The target is LuxU, a bacterial phosphorelay protein. The binder is a nanobody whose three CDRs lie across a largely helical face of LuxU, where a hydrophobic patch is bordered by serines and acidic side chains. All structures and binding effects here are computed, and none has been measured.

Target sequence: MDLLNKNKIDTLASEIGQENVPVLLGIFLSELASYEETLRGQEHGDSEYLKEVSHALKSSAASFGADKLCAKAIEIDSMVKLGLDMDVVAEHDDLQRLLKETRERYERLQPSSEA

Starting nanobody: QVQLQESGGGLVQPGSSLRLSCAASGFKFSYYAMHWVRQAPGKGPEWVSIIGIKGDITNYATSVKGRFSISRDNPSKTLYLQMNSLRPEDSAVYYCARLMFEEFLRIYMGREFDYRGQGTQVTVSS

In silico complex, binder last:
């Protein structure tokens, strides 16, 4: 299961046009960074934020081919939808780690802002 | 429960400007990218614009690029669309939307969606 699935990015590009991918990637990265920042600032018991972020990430991560992040988002979203108890501390830590890893991997796709 | 209330539409002449507003409630507005979608009578929905969580990244349909400007104010949970140089083909009901990417892609490809606001009518007529 990949942090970045190139075939899914290629499929997205063919669906929306190549010229739209950089802007949508920028929006995706901005989402990841915002979620990562908010998780860092919260106590590990806040299941409301995990619910909202997992719901929001499910389709964007799928569309961009962030398969590991997508799988985690689906897992949390399913537990919430089914009313299942979850280990909020563990899920918070896992999601925070995956957000950081995914953001760092996808930042390599951007045109360099350092140049 | 997600609630979106659009306003600011009207009847204007070609070349005019309008500013649409969208008041959001029932969800964490600052956690989501937001969109504008429009639908003319007898046509499928047309995606218009997207703005990212912080408001610093935007994109537009080719038909409105350079004429429309999307913005947001996260403290007031309000989304805006500044529409300049309006044309008769911009006439439609305009909806703000919180779209998951799957929903966005379906609208972008011309398939129908459920909207949750009532929309605001923009009519551009000479």
């Amino acid at each position: 299961m990949d942090l970045l699935n190139k075939n899914k990015i290629d499929t997205l590009a063919s669906e929306i046009g190549q010229e739209n991918v950089p802007v949508l990637l920028g929006i995706f990265l901005s989402e990841l960074a915002s979620y990562e920042e908010t998780l860092r600032g919260q106590e590990h018991g806040d299941s409301e934020y995990l619910k909202e972020v997992s719901h929001a990430l499910k389709s964007s991560a799928a569309s961009f081919g962030a398969d590991k992040l997508c799988a985690k988002a689906i897992e949390i979203d399913s537990m919430v939808k089914l009313g299942l108890d979850m280990d909020v501390v563990a899920e918070h830590d896992d999601l925070q780690r995956l957000l950081k890893e995914t953001r760092e991997r996808y930042e390599r796709l951007q045109p360099s802002s350092e140049a | 429960q997600v609630q979106l209330q659009e306003s600011g539409g009207g009847l204007v002449q070609p070349g005019s400007s309008l500013r649409l507003s969208c008041a959001a409630s029932g969800f964490k507005f600052s956690y989501y990218a937001m969109h504008w979608v429009r639908q003319a009578p007898g046509k499928g929905p047309e995606w218009v614009s997207i703005i990212g969580i912080k408001g610093d990244i935007t994109n537009y349909a080719t038909s409105v690029k350079g004429r429309f400007s999307i913005s947001r104010d996260n403290p007031s949970k309000t989304l805006y669309l500044q529409m300049n140089s309006l044309r008769p083909e911009d006439s439609a009901v305009y909806y703000c939307a919180r779209l998951m990417f799957e929903e966005f892609l379906r609208i972008y490809m011309g398939r129908e969606f459920d909207y949750r606001g009532q929309g605001t009518q923009v009519t551009v007529s000479s």

Numbering is sequential along each chain and follows no antibody scheme. At the start, CDR1 lies near target Tyr49 and Glu52, CDR2 follows the target helix from Val23 to Tyr35, and CDR3 covers target Leu12, Leu24 and the stretch from His55 to Phe64. Each mutant is made from, and compared with, the best design so far, called the parent. All substitutions are in the binder.

The first mutant is A33F in CDR1, where the alanine only grazes target Glu31. The substitution is predicted to improve binding. Phe33 rests against target Ser30, Glu31 and Ser34, so the larger side chain probably fills space that a methyl group leaves open beside the helix. This mutant becomes the parent.

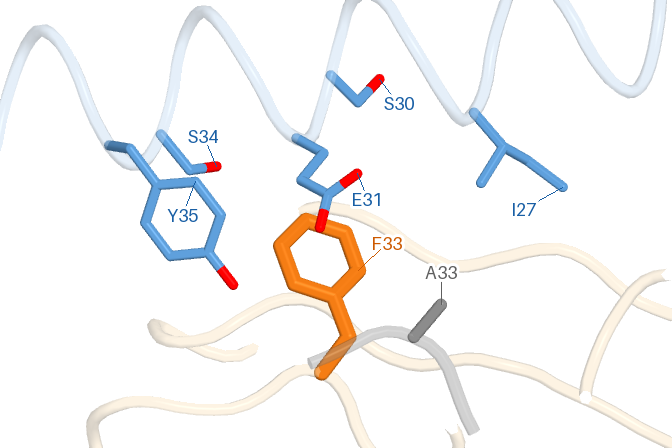
A33F is shown with the old side chain in gray, the new one in orange, and target Ile27, Ser30, Glu31, Ser34 and Tyr35 in blue. Only one of the repeated predictions is pictured each time, with dashes for its possible hydrogen bonds; the text counts only contacts that most of the models share.

D56N removes a negative charge from CDR2, at an aspartate with no consistent target contact. The mutant comes out behind in the prediction. Asn56 finds no partner either, so the contacts do not explain the loss. Asp56 stays.

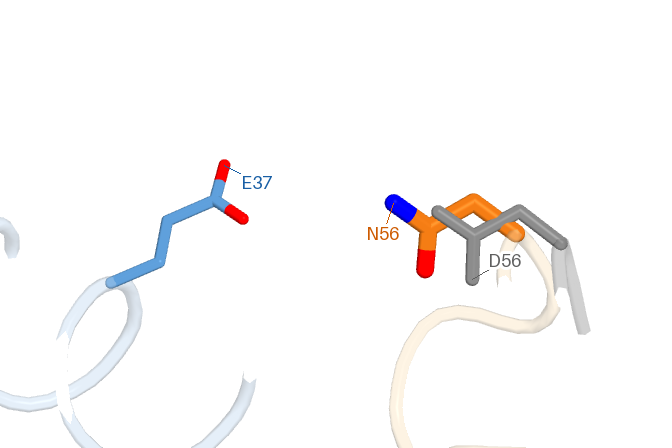
D56N is shown with target Glu37.

K28A shortens a CDR1 lysine that lies against target Glu48. The change is predicted to be neutral. Ala28 no longer reaches the target, which suggests that the lysine contact is worth little, as is common for flexible charged side chains in water. The parent is kept.

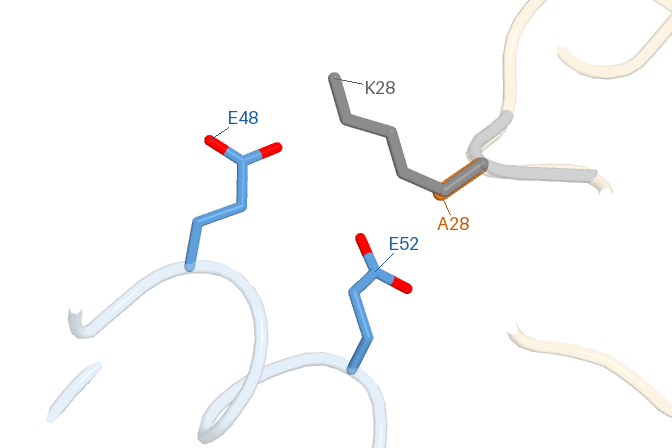
K28A is shown with target Glu48 and Glu52.

The next mutant combines F33Y and L105F. In the parent, Phe33 touches target Ser30, Glu31 and Ser34, while Leu105 in CDR3 touches target Leu12 and Leu24. The pair is predicted to be strongly deleterious and is dropped. Tyr33 exchanges target Ser30 for Tyr35, Phe105 exchanges target Leu24 for Ile16, and binder Phe101 loses its contact and backbone hydrogen bond with target Ser59. Extra bulk may shift CDR3, or the new hydroxyl may be poorly accommodated, but the two effects cannot be separated.

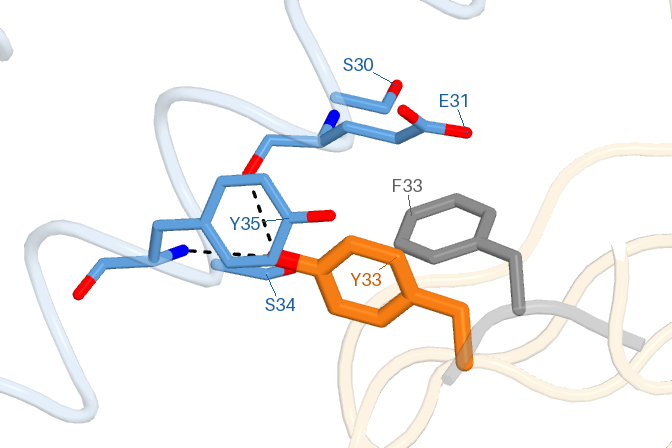
F33Y is shown beside target Ser30, Glu31, Ser34 and Tyr35.

Y31R and F101G together replace two aromatic residues. Binder Tyr31 lies on target Tyr49 and Glu52. Binder Phe101 sits against target Ser59, Ser60, Ser63 and Phe64, with a backbone hydrogen bond to Ser59. The modelled interaction gets much weaker, and the parent stands. The mutant cannot be placed reliably on the target, so its contacts are unknown. Losing the Phe101 ring and loosening CDR3 with a glycine is a plausible cause, though the arginine may also contribute.

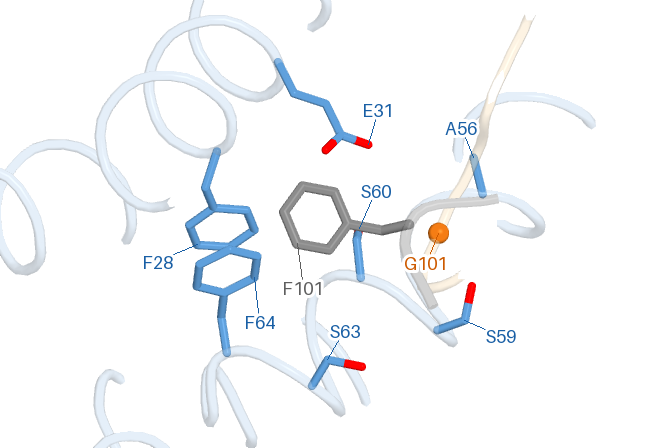
F101G is shown among target Phe28, Glu31, Ala56, Ser59, Ser60, Ser63 and Phe64.

I53T in CDR2 is paired with F104I in CDR3. Ile53 touches target Ser34, and Phe104 touches target Leu24 and Ile27. This mutant comes out ahead in the prediction. Thr53 hydrogen-bonds to target Thr38 and makes a backbone hydrogen bond with Ser34, while Ile104 keeps only target Ile27. Elsewhere, binder Tyr31 gains a hydrogen bond to target Asp46, and binder Lys54 loses its salt bridge to target Glu37. The gain could reflect the new polar contacts or a better fit at position 104. Both substitutions are carried forward.

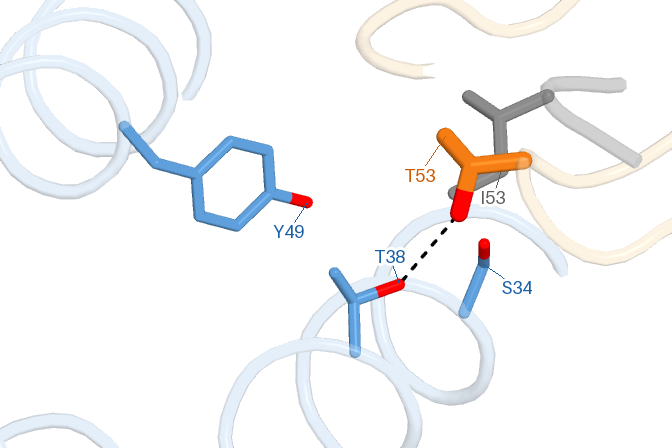
I53T is shown with target Ser34, Thr38 and Tyr49.

M100F puts a ring in place of a CDR3 methionine that contacts target Ala56. It is expected to hurt binding. Phe100 touches the same alanine and nothing more, and binder Lys54 loses contact with target Glu37. A flexible chain may suit this spot better than a rigid ring, and Met100 is retained.

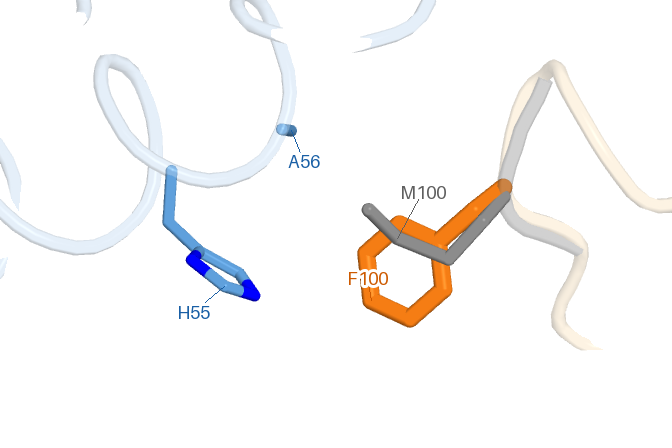
M100F is shown next to target His55 and Ala56.

F33G removes the side chain that now lies against target Glu31, Ser34 and Tyr35. The substitution is predicted to impair binding severely and is discarded. Gly33 makes no lasting contact, and in CDR3, Met100 and Leu105 lose target Ala56 and Leu12, respectively. Together with A33F, this suggests that position 33 needs enough bulk to reach the helix.

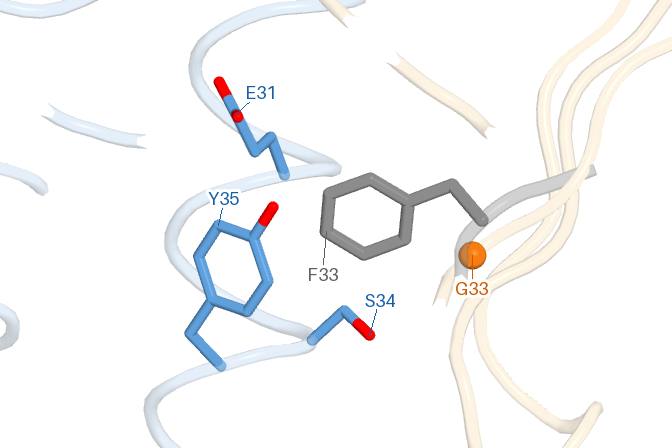
F33G is shown with target Glu31, Ser34 and Tyr35.

M109L alters a CDR3 methionine that just brushes target Glu15 and Ile16. Predicted binding is essentially unchanged. Leu109 settles more firmly on both residues, and binder Met100 picks up target His55, but these additions apparently count for little. The parent keeps Met109.

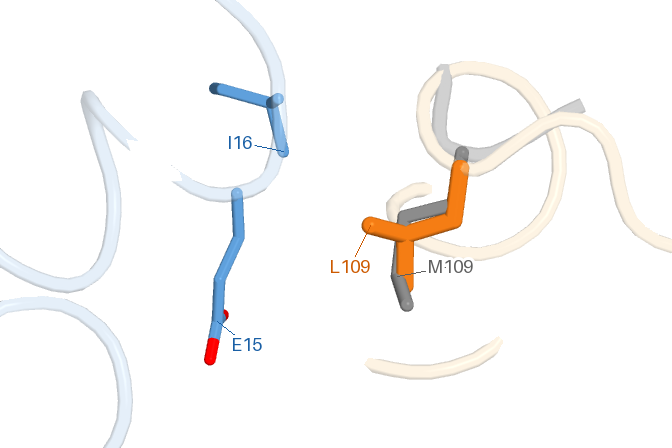
M109L is shown beside target Glu15 and Ile16.

Another mutant joins I57P to M100F. Ile57 in CDR2 spans target Ser30, Ala33 and Ser34, and Met100 touches target Ala56. The mutant falls far behind in the prediction, and neither change is kept. Pro57 holds only target Ser30, while Phe100 stays on Ala56. The backbone hydrogen bond between binder Thr53 and target Ser34 disappears, as does the bond between binder Tyr31 and target Asp46. Since M100F alone costs less in the same parent, the proline probably adds damage, perhaps by covering less of the helix and constraining the CDR2 backbone.

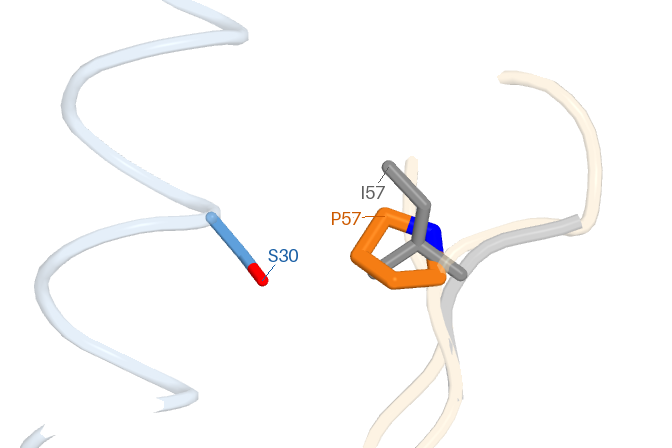
I57P is shown near target Ser30, with the parent laid onto the mutant's pose.

Y108F takes the hydroxyl off a CDR3 tyrosine that contacts target Ile16, Asn20, Val23 and Leu24. The modelled interaction gets weaker, so Tyr108 stays. Phe108 gives up target Ile16 for Ile27 and keeps the others. The hydroxyl may help position the ring near the polar Asn20. The tyrosine hydrogen-bonds to that residue in the starting design but not in this parent, so the explanation is tentative.

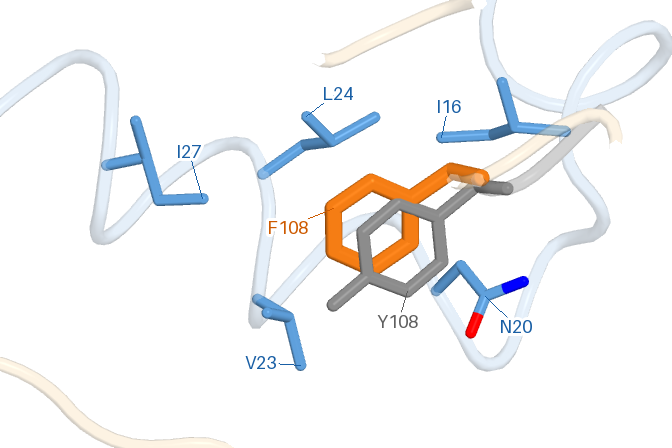
Y108F is shown among target Ile16, Asn20, Val23, Leu24 and Ile27.

E102M replaces a CDR3 glutamate that hydrogen-bonds to target Ser59. The substitution is predicted to be deleterious and is not adopted. Met102 loses the bond and only skims target Ser63. A carboxylate is a much better hydrogen-bond acceptor than a thioether, which likely matters along this serine-rich stretch.

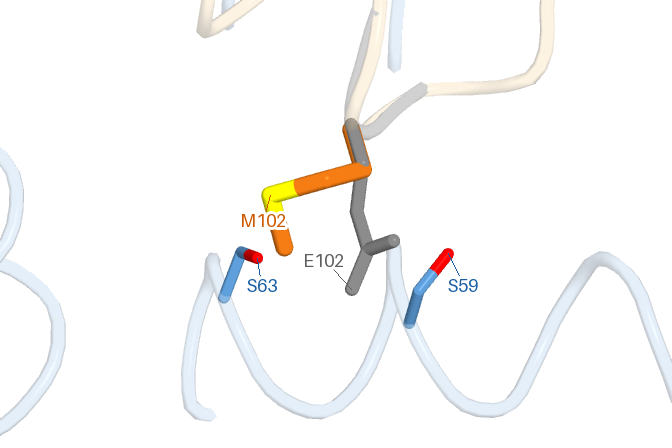
E102M is shown with target Ser59 and Ser63.

I104L moves the branch point of a side chain that rests on target Ile27. It is predicted to impair binding, and Ile104 remains. Leu104 reaches target Leu24 as well as Ile27, as phenylalanine does earlier in the series, but binder Tyr31 loses its hydrogen bond to target Asp46 and binder Lys54 leaves target Glu37. The two isomers have the same volume, so shape probably affects how the whole binder sits.

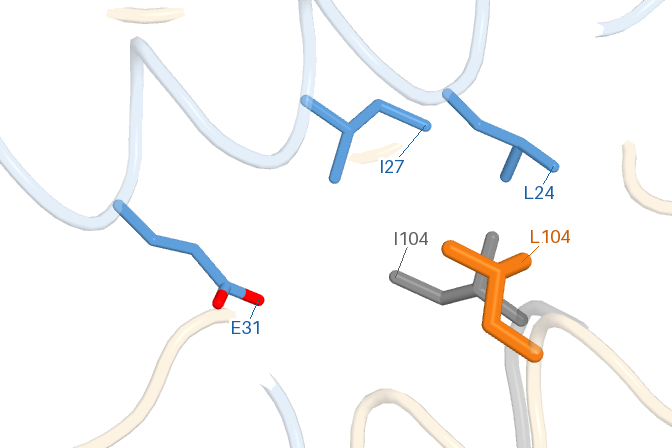
I104L is shown beside target Leu24, Ile27 and Glu31.

F33I swaps the ring lying on target Glu31, Ser34 and Tyr35 for a branched aliphatic group. The change is predicted to be beneficial, and the mutant becomes the parent. Ile33 keeps the same partners. In addition, binder Ile50 reaches target Ser30, binder Met100 reaches target His55, and binder Glu102 gains a backbone hydrogen bond with target Ser59. Isoleucine seems large enough to fill the space yet compact enough to let the neighbouring loops settle closer.

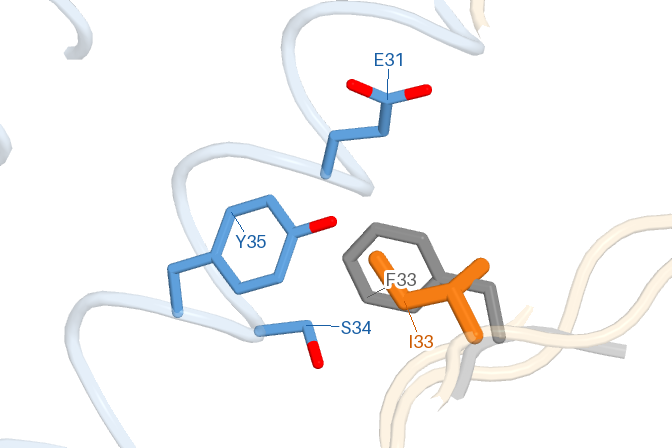
F33I is shown with target Glu31, Ser34 and Tyr35.

G52Y and F101Y introduce two tyrosines. Gly52 in CDR2 makes only glancing contact with target Ser34, while Phe101 is now surrounded by target Leu24, Ile27, Phe28, Ser60, Ser63 and Phe64. The combination is expected to hurt binding badly and is set aside. No dependable bound arrangement emerges from which to read new contacts. There may be no room for a ring at position 52, or a hydroxyl may be costly to bury in the largely nonpolar pocket around position 101. Neither substitution is tested alone.

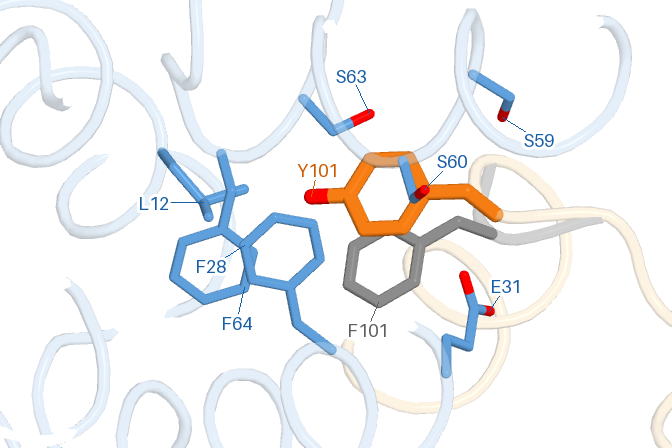
F101Y is shown with the mutant laid onto the parent's pose, near target Leu12, Phe28, Glu31, Ser59, Ser60, Ser63 and Phe64.

T53I restores isoleucine where threonine has a hydrogen bond to target Thr38 and a backbone hydrogen bond with Ser34. The mutant comes out level in the prediction, so Thr53 is kept. Ile53 retains the backbone bond and lies against target Tyr35, Thr38 and Tyr49, so nonpolar contact may make up for the lost hydroxyl. This hints that F104I supplies the gain in the earlier pair, although position 33 differs between the two comparisons.

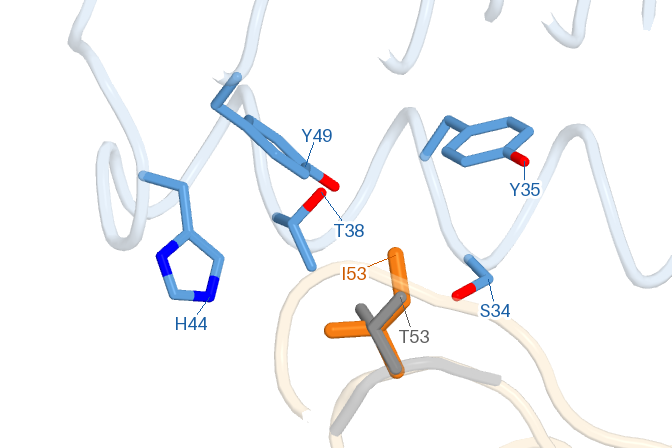
T53I is shown among target Ser34, Tyr35, Thr38, His44 and Tyr49.

The best design of the series differs from the start by A33I, I53T and F104I. It is predicted to bind far better than the starting nanobody, and its interface is modelled with confidence.

Final nanobody: QVQLQESGGGLVQPGSSLRLSCAASGFKFSYYIMHWVRQAPGKGPEWVSIIGTKGDITNYATSVKGRFSISRDNPSKTLYLQMNSLRPEDSAVYYCARLMFEEILRIYMGREFDYRGQGTQVTVSS

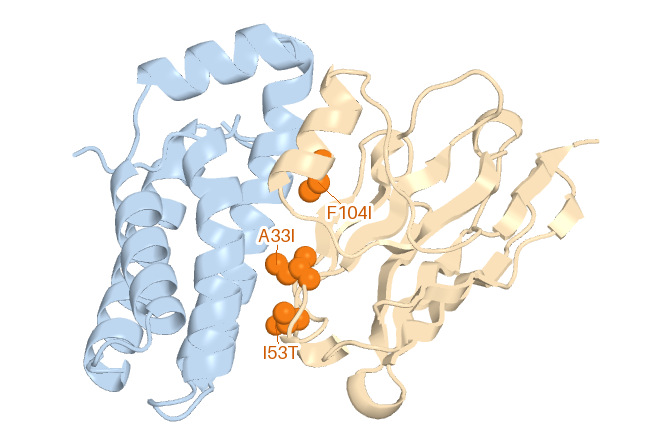
The whole final complex is shown with LuxU in pale blue, the nanobody in pale orange, and the side chains that differ from the start as orange spheres.

Against this face of LuxU, the predictions favor a closely fitted hydrophobic centre with polar contacts around it. In CDR3, Phe101 occupies the pocket lined by target Leu24, Ile27, Phe28 and Phe64, with Leu105 and Tyr108 covering the adjoining surface. In the same loop, isoleucine is preferred to leucine at 104, tyrosine to phenylalanine at 108, methionine to phenylalanine at 100, and glutamate to methionine at 102, beside target Ser59.

Along the target helix from Ser30 to Thr38, the predictions favor a medium-sized, branched hydrophobic residue at binder position 33 and retention of Ile57. Binder position 53 accepts threonine or isoleucine, and positions 28 and 109 tolerate the substitutions tried. Binder Asp56 is preferred to asparagine for no evident reason, given that it sits near the like charge of target Glu37.

The clearest single change to avoid is glycine at binder position 33, and proline at 57 is probably harmful too. Replacing Phe101, or introducing Arg31, Tyr33, Tyr52 or Phe105, also calls for caution, although those large predicted losses all come from paired substitutions.